Mutating a nanobody against acylphosphatase

Target, acylphosphatase: MTEALRRRRVRFVVSGFVQGVGFRWFVREEAASRGLTGFVRNCPDGTVRGEAEGERALLEEFLESLRRGPSAARVDGVEIQEIPCTHRKGFRIEF

Starting nanobody, numbered sequentially along the chain: QVQLQESGGGLVQPGGSLRLSCAASGTDVSKRSMGWYRQAPGKERELVASILHDGRTLYAESVEGRFTISRDNVKNTLYLQMNSLKPEDTAMYYCRDYRSGSWGQGTQVTVSS

Structure prediction before any mutation:
Amino acid sequence: MTEALRRRRVRFVVSGFVQGVGFRWFVREEAASRGLTGFVRNCPDGTVRGEAEGERALLEEFLESLRRGPSAARVDGVEIQEIPCTHRKGFRIEF
Amino acid sequence: QVQLQESGGGLVQPGGSLRLSCAASGTDVSKRSMGWYRQAPGKERELVASILHDGRTLYAESVEGRFTISRDNVKNTLYLQMNSLKPEDTAMYYCRDYRSGSWGQGTQVTVSS
Repeated sequence: MTEALRRRRVRFVVSGFVQGVGFRWFVREEAASRGLTGFVRNCPDGTVRGEAEGERALLEEFLESLRRGPSAARVDGVEIQEIPCTHRKGFRIEF
Repeated sequence: QVQLQESGGGLVQPGGSLRLSCAASGTDVSKRSMGWYRQAPGKERELVASILHDGRTLYAESVEGRFTISRDNVKNTLYLQMNSLKPEDTAMYYCRDYRSGSWGQGTQVTVSS
């Protein structure tokens, strides 16, 4: 089994000054450009949360980009939990 | 339909150089995130280098400083310049378009004295 190509799905929680700064658009572009599927949303507690699924190596690059974020954001942390794949298509911003 | 064709592989001595090409059709290379992967005999296919839609590049630690990913938007072609080649770089090399998931057929690189 090829570990780098293995499909994985994660739940992520991004904390910091991350809402109202273009973060959800940033996440969608970073995911879609790598062929990842999933979603992202703002949460009432001030976090940005979602799920992303795809090839392990590209998913890892995506998760590292979340630690940087868009220029207007301050990312204090990214929590990640592996979850079962769903094989759903597309990457969406949810409200 | 995205189609990718690699070329430029061959036999080279340690310390040598090669440039791999990936001619693309059905997509605009200037606007896509793409990468080069390799697979040595008995090993897993691994990501070697990425070029993102905005031009940022990323490299595996094992090749950083020796390999350069680039593209020529006029020729609609992705490149991998490989310098200071080592026997452990011996592998089948593949290009990939991330959005479509399409692969090329591969080109063999063999580094041997």

All structures and changes in binding described here are computed predictions, not measurements.

Round 1. Swap in Tyr98 to Phe and Arg99 to Gln, both in CDR3, and the nanobody ends up a stronger predicted binder. The ring at 98 still rests against target Arg34 and Leu58, so its hydroxyl appears dispensable. Position 99 loses its charge and grazes target Gly35 as well as Ala32 and Ser33. Neither mutation can take sole credit, and both enter the working design.

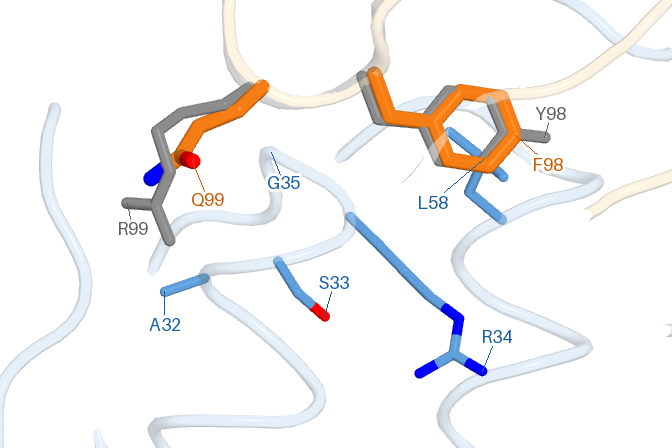
Tyr98 to Phe and Arg99 to Gln near target Ala32, Ser33, Arg34, Gly35 and Leu58, with old side chains gray, new ones orange and target residues blue. The close-ups each come from a single predicted structure, whose polar contacts are dashed; some don't hold up in repeat predictions, and the text doesn't count them.

Round 2. If Leu52 to Phe in CDR2 and Arg96 to Asn in CDR3 go ahead, the working design is predicted to remain by far the better binder. Leu52 lies against target Arg34, and Arg96 forms a salt bridge with Glu55 on a target strand. The variant cannot be placed reliably. Added bulk or lost charge could be responsible, and both mutations are dropped.

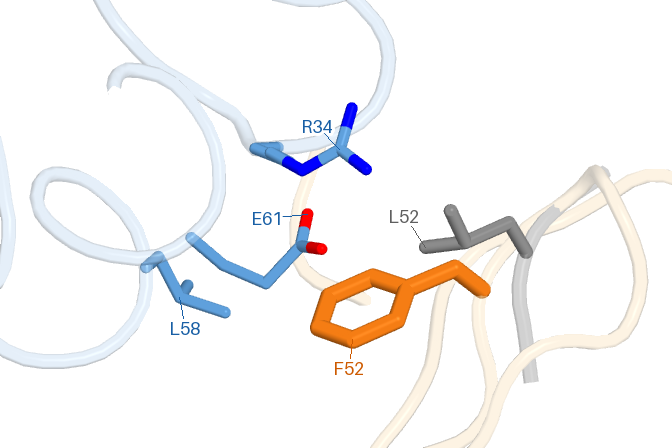
Leu52 to Phe near target Arg34, Leu58 and Glu61.

Round 3. For Asp54 to Asn in CDR2, predicted affinity declines from that of the working design. Asp54 sits close to the like charge of target Glu30, while neutral Asn only brushes that residue. Removing a repulsion might be expected to help, so the contacts do not explain the result. Asp54 stays.

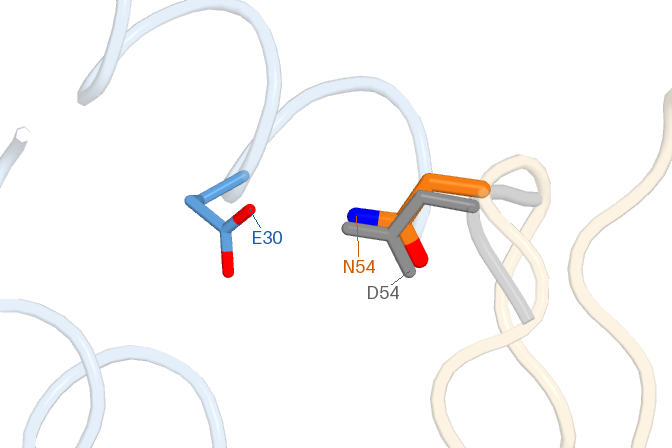
Asp54 to Asn beside target Glu30.

Round 4. Swap in Ser33 to Ala in CDR1 and Arg56 to Gln in CDR2, and the nanobody ends up a far weaker predicted binder. Binder Ser33 meets the target's own Ser33, while Arg56 bridges to target Glu30 despite the nearby positive charge of target Arg34. Without the hydroxyl and the salt bridge, no dependable binding position emerges. Their effects cannot be separated, and neither mutation is kept.

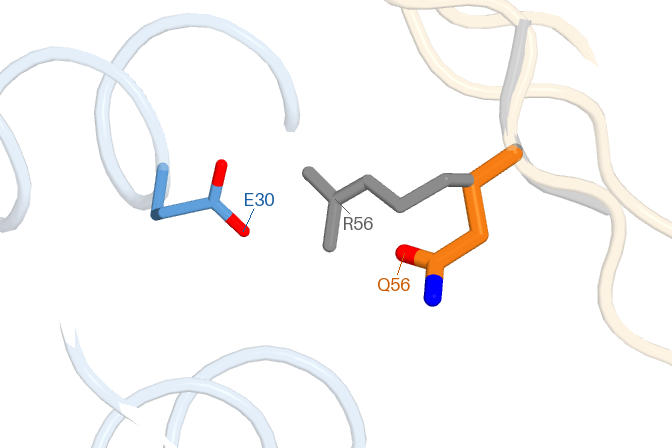
Arg56 to Gln near target Glu30, with the variant laid onto the earlier design's pose.

Round 5. If Arg96 to Val goes ahead, the working design is expected to bind far better than the variant. Short, uncharged Val cannot replace the salt bridge to target Glu55, and the modelled complex becomes uncertain. This suggests that losing Arg96 could alone account for round 2. Arg96 is retained.

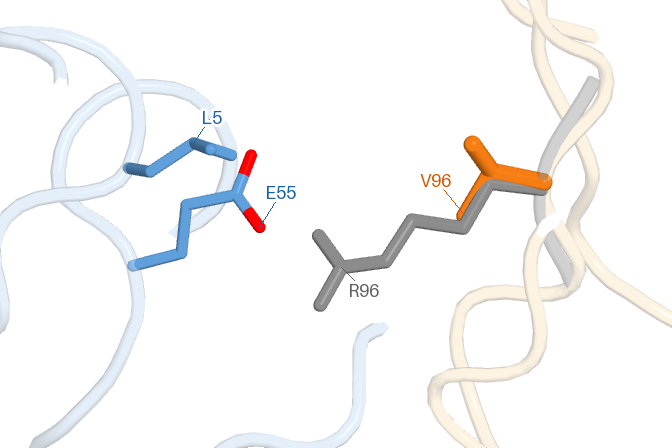
Arg96 to Val near target Leu5 and Glu55, with the variant laid onto the earlier design's pose.

Round 6. For Ser50 to Gln in CDR2 with Phe98 to Leu, predicted affinity falls steeply. Gln preserves the hydrogen bond from position 50 to target Glu61, but Leu only skims target Arg34, Gly35 and Leu58. Binder Ser33 trades its packing against target Ser33 for a hydrogen bond to that residue's backbone, and framework Leu47 leaves target Ala57. Looser packing at 98 is a plausible cause, though the longer Gln may contribute. Both are discarded.

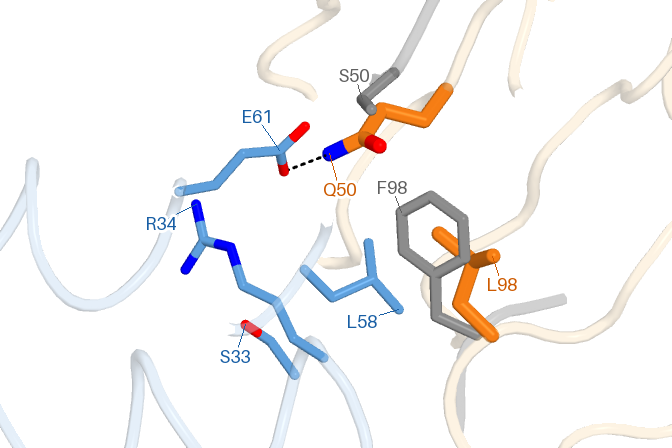
Phe98 to Leu and Ser50 to Gln near target Ser33, Arg34, Leu58 and Glu61.

Round 7. Swap in Gln99 to Tyr and the nanobody ends up binding much more weakly in the model. Gln99 makes only glancing contact with target Ala32, Ser33 and Gly35, yet with Tyr the complex has no trustworthy arrangement. A rigid ring may fit poorly where flexible Arg and Gln are tolerated. Gln99 stays.

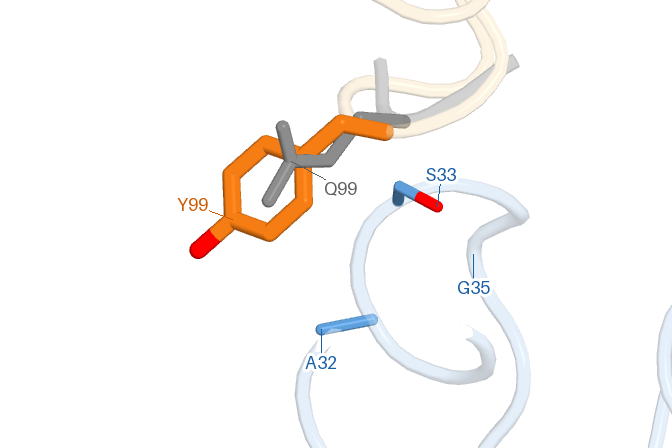
Gln99 to Tyr near target Ala32, Ser33 and Gly35.

Round 8. If His53 to Ser and Arg56 to Thr go ahead in CDR2, the working design remains much the stronger predicted binder. The pair removes a ring that leans on target Ser33 and the charge that pairs with target Glu30. These short replacements probably reach neither partner, and the variant's placement is unresolved. Neither is adopted.

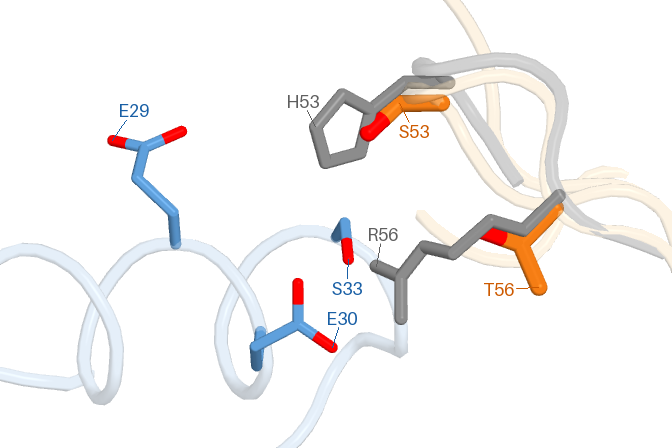
Arg56 to Thr and His53 to Ser near target Glu29, Glu30 and Ser33, with the variant laid onto the earlier design's pose.

Round 9. For Ser50 to Ile, computed affinity drops far below that of the working design. Ile has no hydroxyl to offer target Glu61 and brings branched, nonpolar bulk toward its carboxylate. Either feature could explain why no reliable complex is found. Ser50 remains.

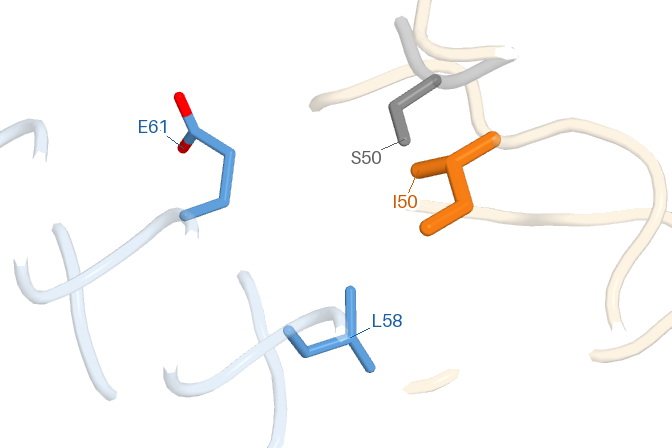
Ser50 to Ile near target Leu58 and Glu61.

Round 10. Swap in Arg96 to Ile and Phe98 to Thr, and the nanobody ends up a far weaker predicted binder. CDR3 gives up both its salt bridge to target Glu55 and its ring against target Arg34 and Leu58, leaving the docking uncertain. Since round 5 suggests that losing Arg96 is enough, little can be learned about Thr. Both are set aside.

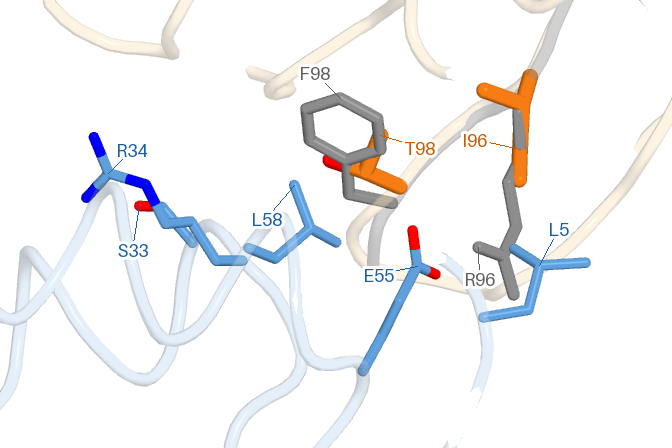
Phe98 to Thr and Arg96 to Ile near target Leu5, Ser33, Arg34, Glu55 and Leu58, with the variant laid onto the earlier design's pose.

Round 11. If Phe98 to Val goes ahead, the working design is predicted to outperform it by a wide margin. Val keeps contact with target Arg34 but not target Leu58. Binder Ser33 and Leu47 change contacts as in round 6, and Ser50 loses its hydrogen bond to target Glu61. The larger ring therefore seems to help seat the rest of the interface, and it stays.

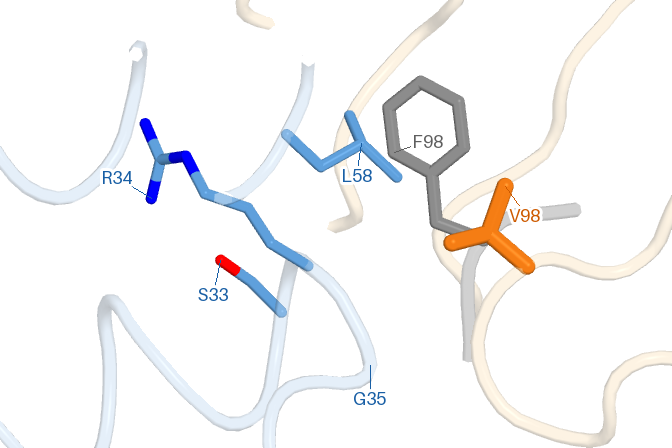
Phe98 to Val near target Ser33, Arg34, Gly35 and Leu58.

Round 12. For Phe98 to Met, predicted affinity declines sharply. Met is hydrophobic and long, yet the variant settles into no convincing position. Taken with Val, this suggests that target Arg34 and Leu58 favor a flat aromatic face over nonpolar character alone. Phe98 is kept.

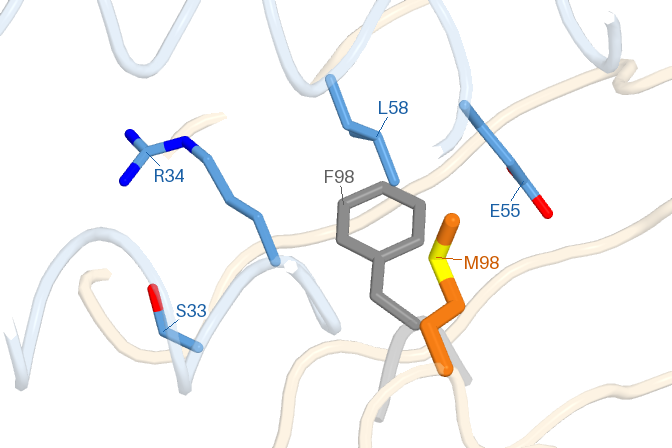
Phe98 to Met near target Ser33, Arg34, Glu55 and Leu58.

Round 13. Swap in Arg56 to Ile and the nanobody ends up a much weaker binder in the model. Ile cannot pair with target Glu30, and the binding geometry becomes doubtful. With Gln and Thr in rounds 4 and 8, this suggests that the salt bridge outweighs any repulsion from target Arg34. Arg56 stays.

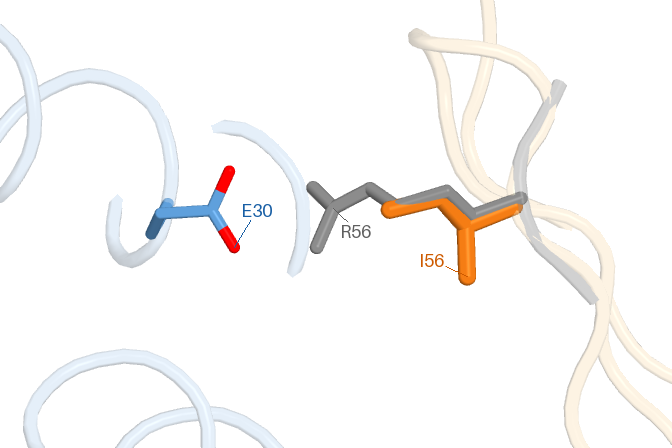
Arg56 to Ile near target Glu30, with the variant laid onto the earlier design's pose.

Round 14. If His53 to Tyr goes ahead, the working design is outperformed as a predicted binder. His53 rests against target Ser33. Tyr keeps that contact, extends along the target helix to Glu29 and donates a hydrogen bond to Glu30. A longer ring with a polar tip appears well suited to this acidic surface, and Tyr53 joins the working design.

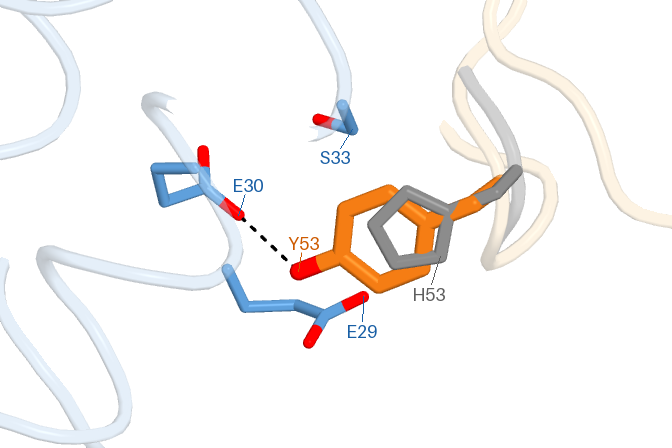
His53 to Tyr near target Glu29, Glu30 and Ser33.

Round 15. For Leu52 to Ile, predicted affinity improves on the working design. Leu presses against target Arg34, whereas Ile only grazes target Arg34 and Glu61. Meanwhile, binder Ser33 gains a hydrogen bond to target Ser33, and binder Arg56 comes to lie against target Arg68. The benefit may be indirect, with the shifted branch letting neighbors settle. Ile52 is carried forward.

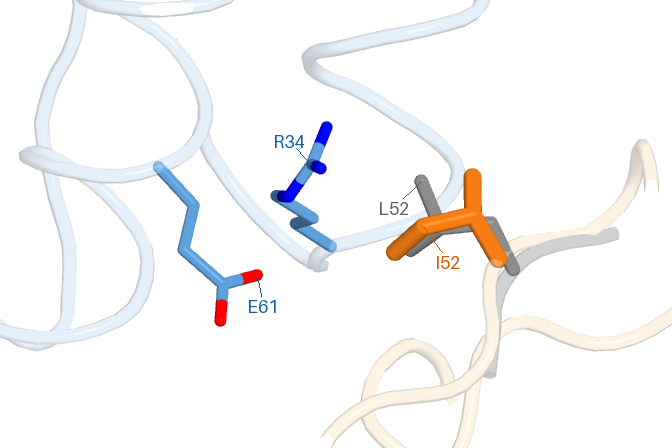
Leu52 to Ile near target Arg34 and Glu61.

Round 16. Swap in Ser50 to Gly and Tyr53 to Arg, and the nanobody ends up a far weaker predicted binder. Gly loses the hydrogen bond to target Glu61. Arg forms a salt bridge with target Glu29 but gives up Tyr's contacts with target Glu30 and Ser33. Binder Gln99 moves against target Ala32, while the Ser33 hydrogen bond and framework contacts with target Glu3 and Ala57 disappear. Either mutation may be responsible, and neither is kept.

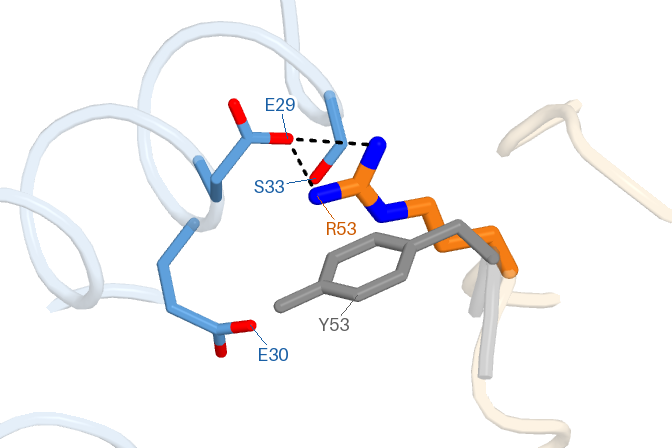
Tyr53 to Arg near target Glu29, Glu30 and Ser33.

Round 17. If Ser50 to Pro goes ahead, the working design is expected to remain by far the better binder. Pro cannot donate a hydrogen bond to target Glu61 and may also distort the nanobody's backbone. The variant's position on the target is uncertain, and Ser50 stays.

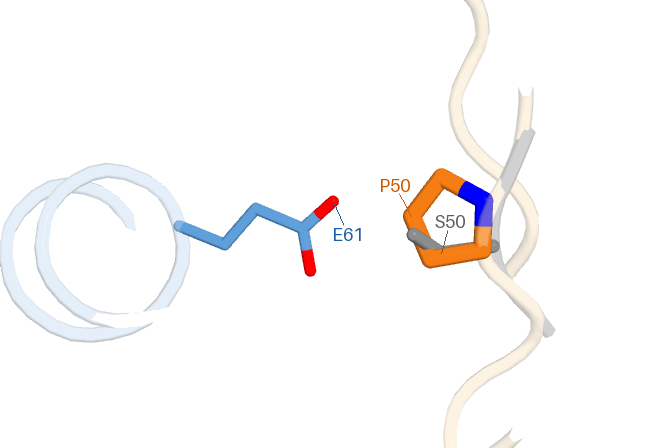
Ser50 to Pro near target Glu61, with the variant laid onto the earlier design's pose.

The best design overall carries Leu52 to Ile, His53 to Tyr, Tyr98 to Phe and Arg99 to Gln. It is predicted to bind far better than the starting nanobody, with a confidently modelled interface.

Final sequence: QVQLQESGGGLVQPGGSLRLSCAASGTDVSKRSMGWYRQAPGKERELVASIIYDGRTLYAESVEGRFTISRDNVKNTLYLQMNSLKPEDTAMYYCRDFQSGSWGQGTQVTVSS

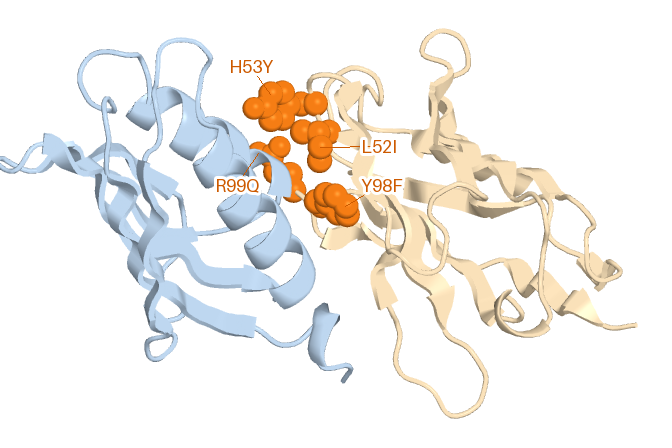
The whole final complex, with the target pale blue, the binder pale orange and side chains that differ from the start as orange spheres.

The predictions favor a binder that answers this target's glutamates: Arg96 for Glu55, Arg56 for Glu30, and a small hydrogen-bond donor, Ser50, for Glu61. They also favor aromatic rings, with Phe98 against target Arg34 and Leu58, and Tyr53 along target Glu29, Glu30 and Ser33. Binder Ile52, Asp54 and flexible Gln99 are the preferred supporting residues, although Gln99 is adopted only together with Phe98.

The framework also contributes, though no round mutates it. Binder Tyr37 hydrogen-bonds to target Glu55 and, with Trp103, covers target Leu5. Binder Glu44 and Arg45 engage the target's N-terminus, while binder Leu47 and Leu58 meet target Ala57 and Glu61, respectively.

The predictions argue against uncharged residues at binder positions 56 and 96, nonpolar ones at 50, aliphatic ones at 98 and Tyr at 99. They also caution against neutralizing Asp54 merely because a like charge lies nearby.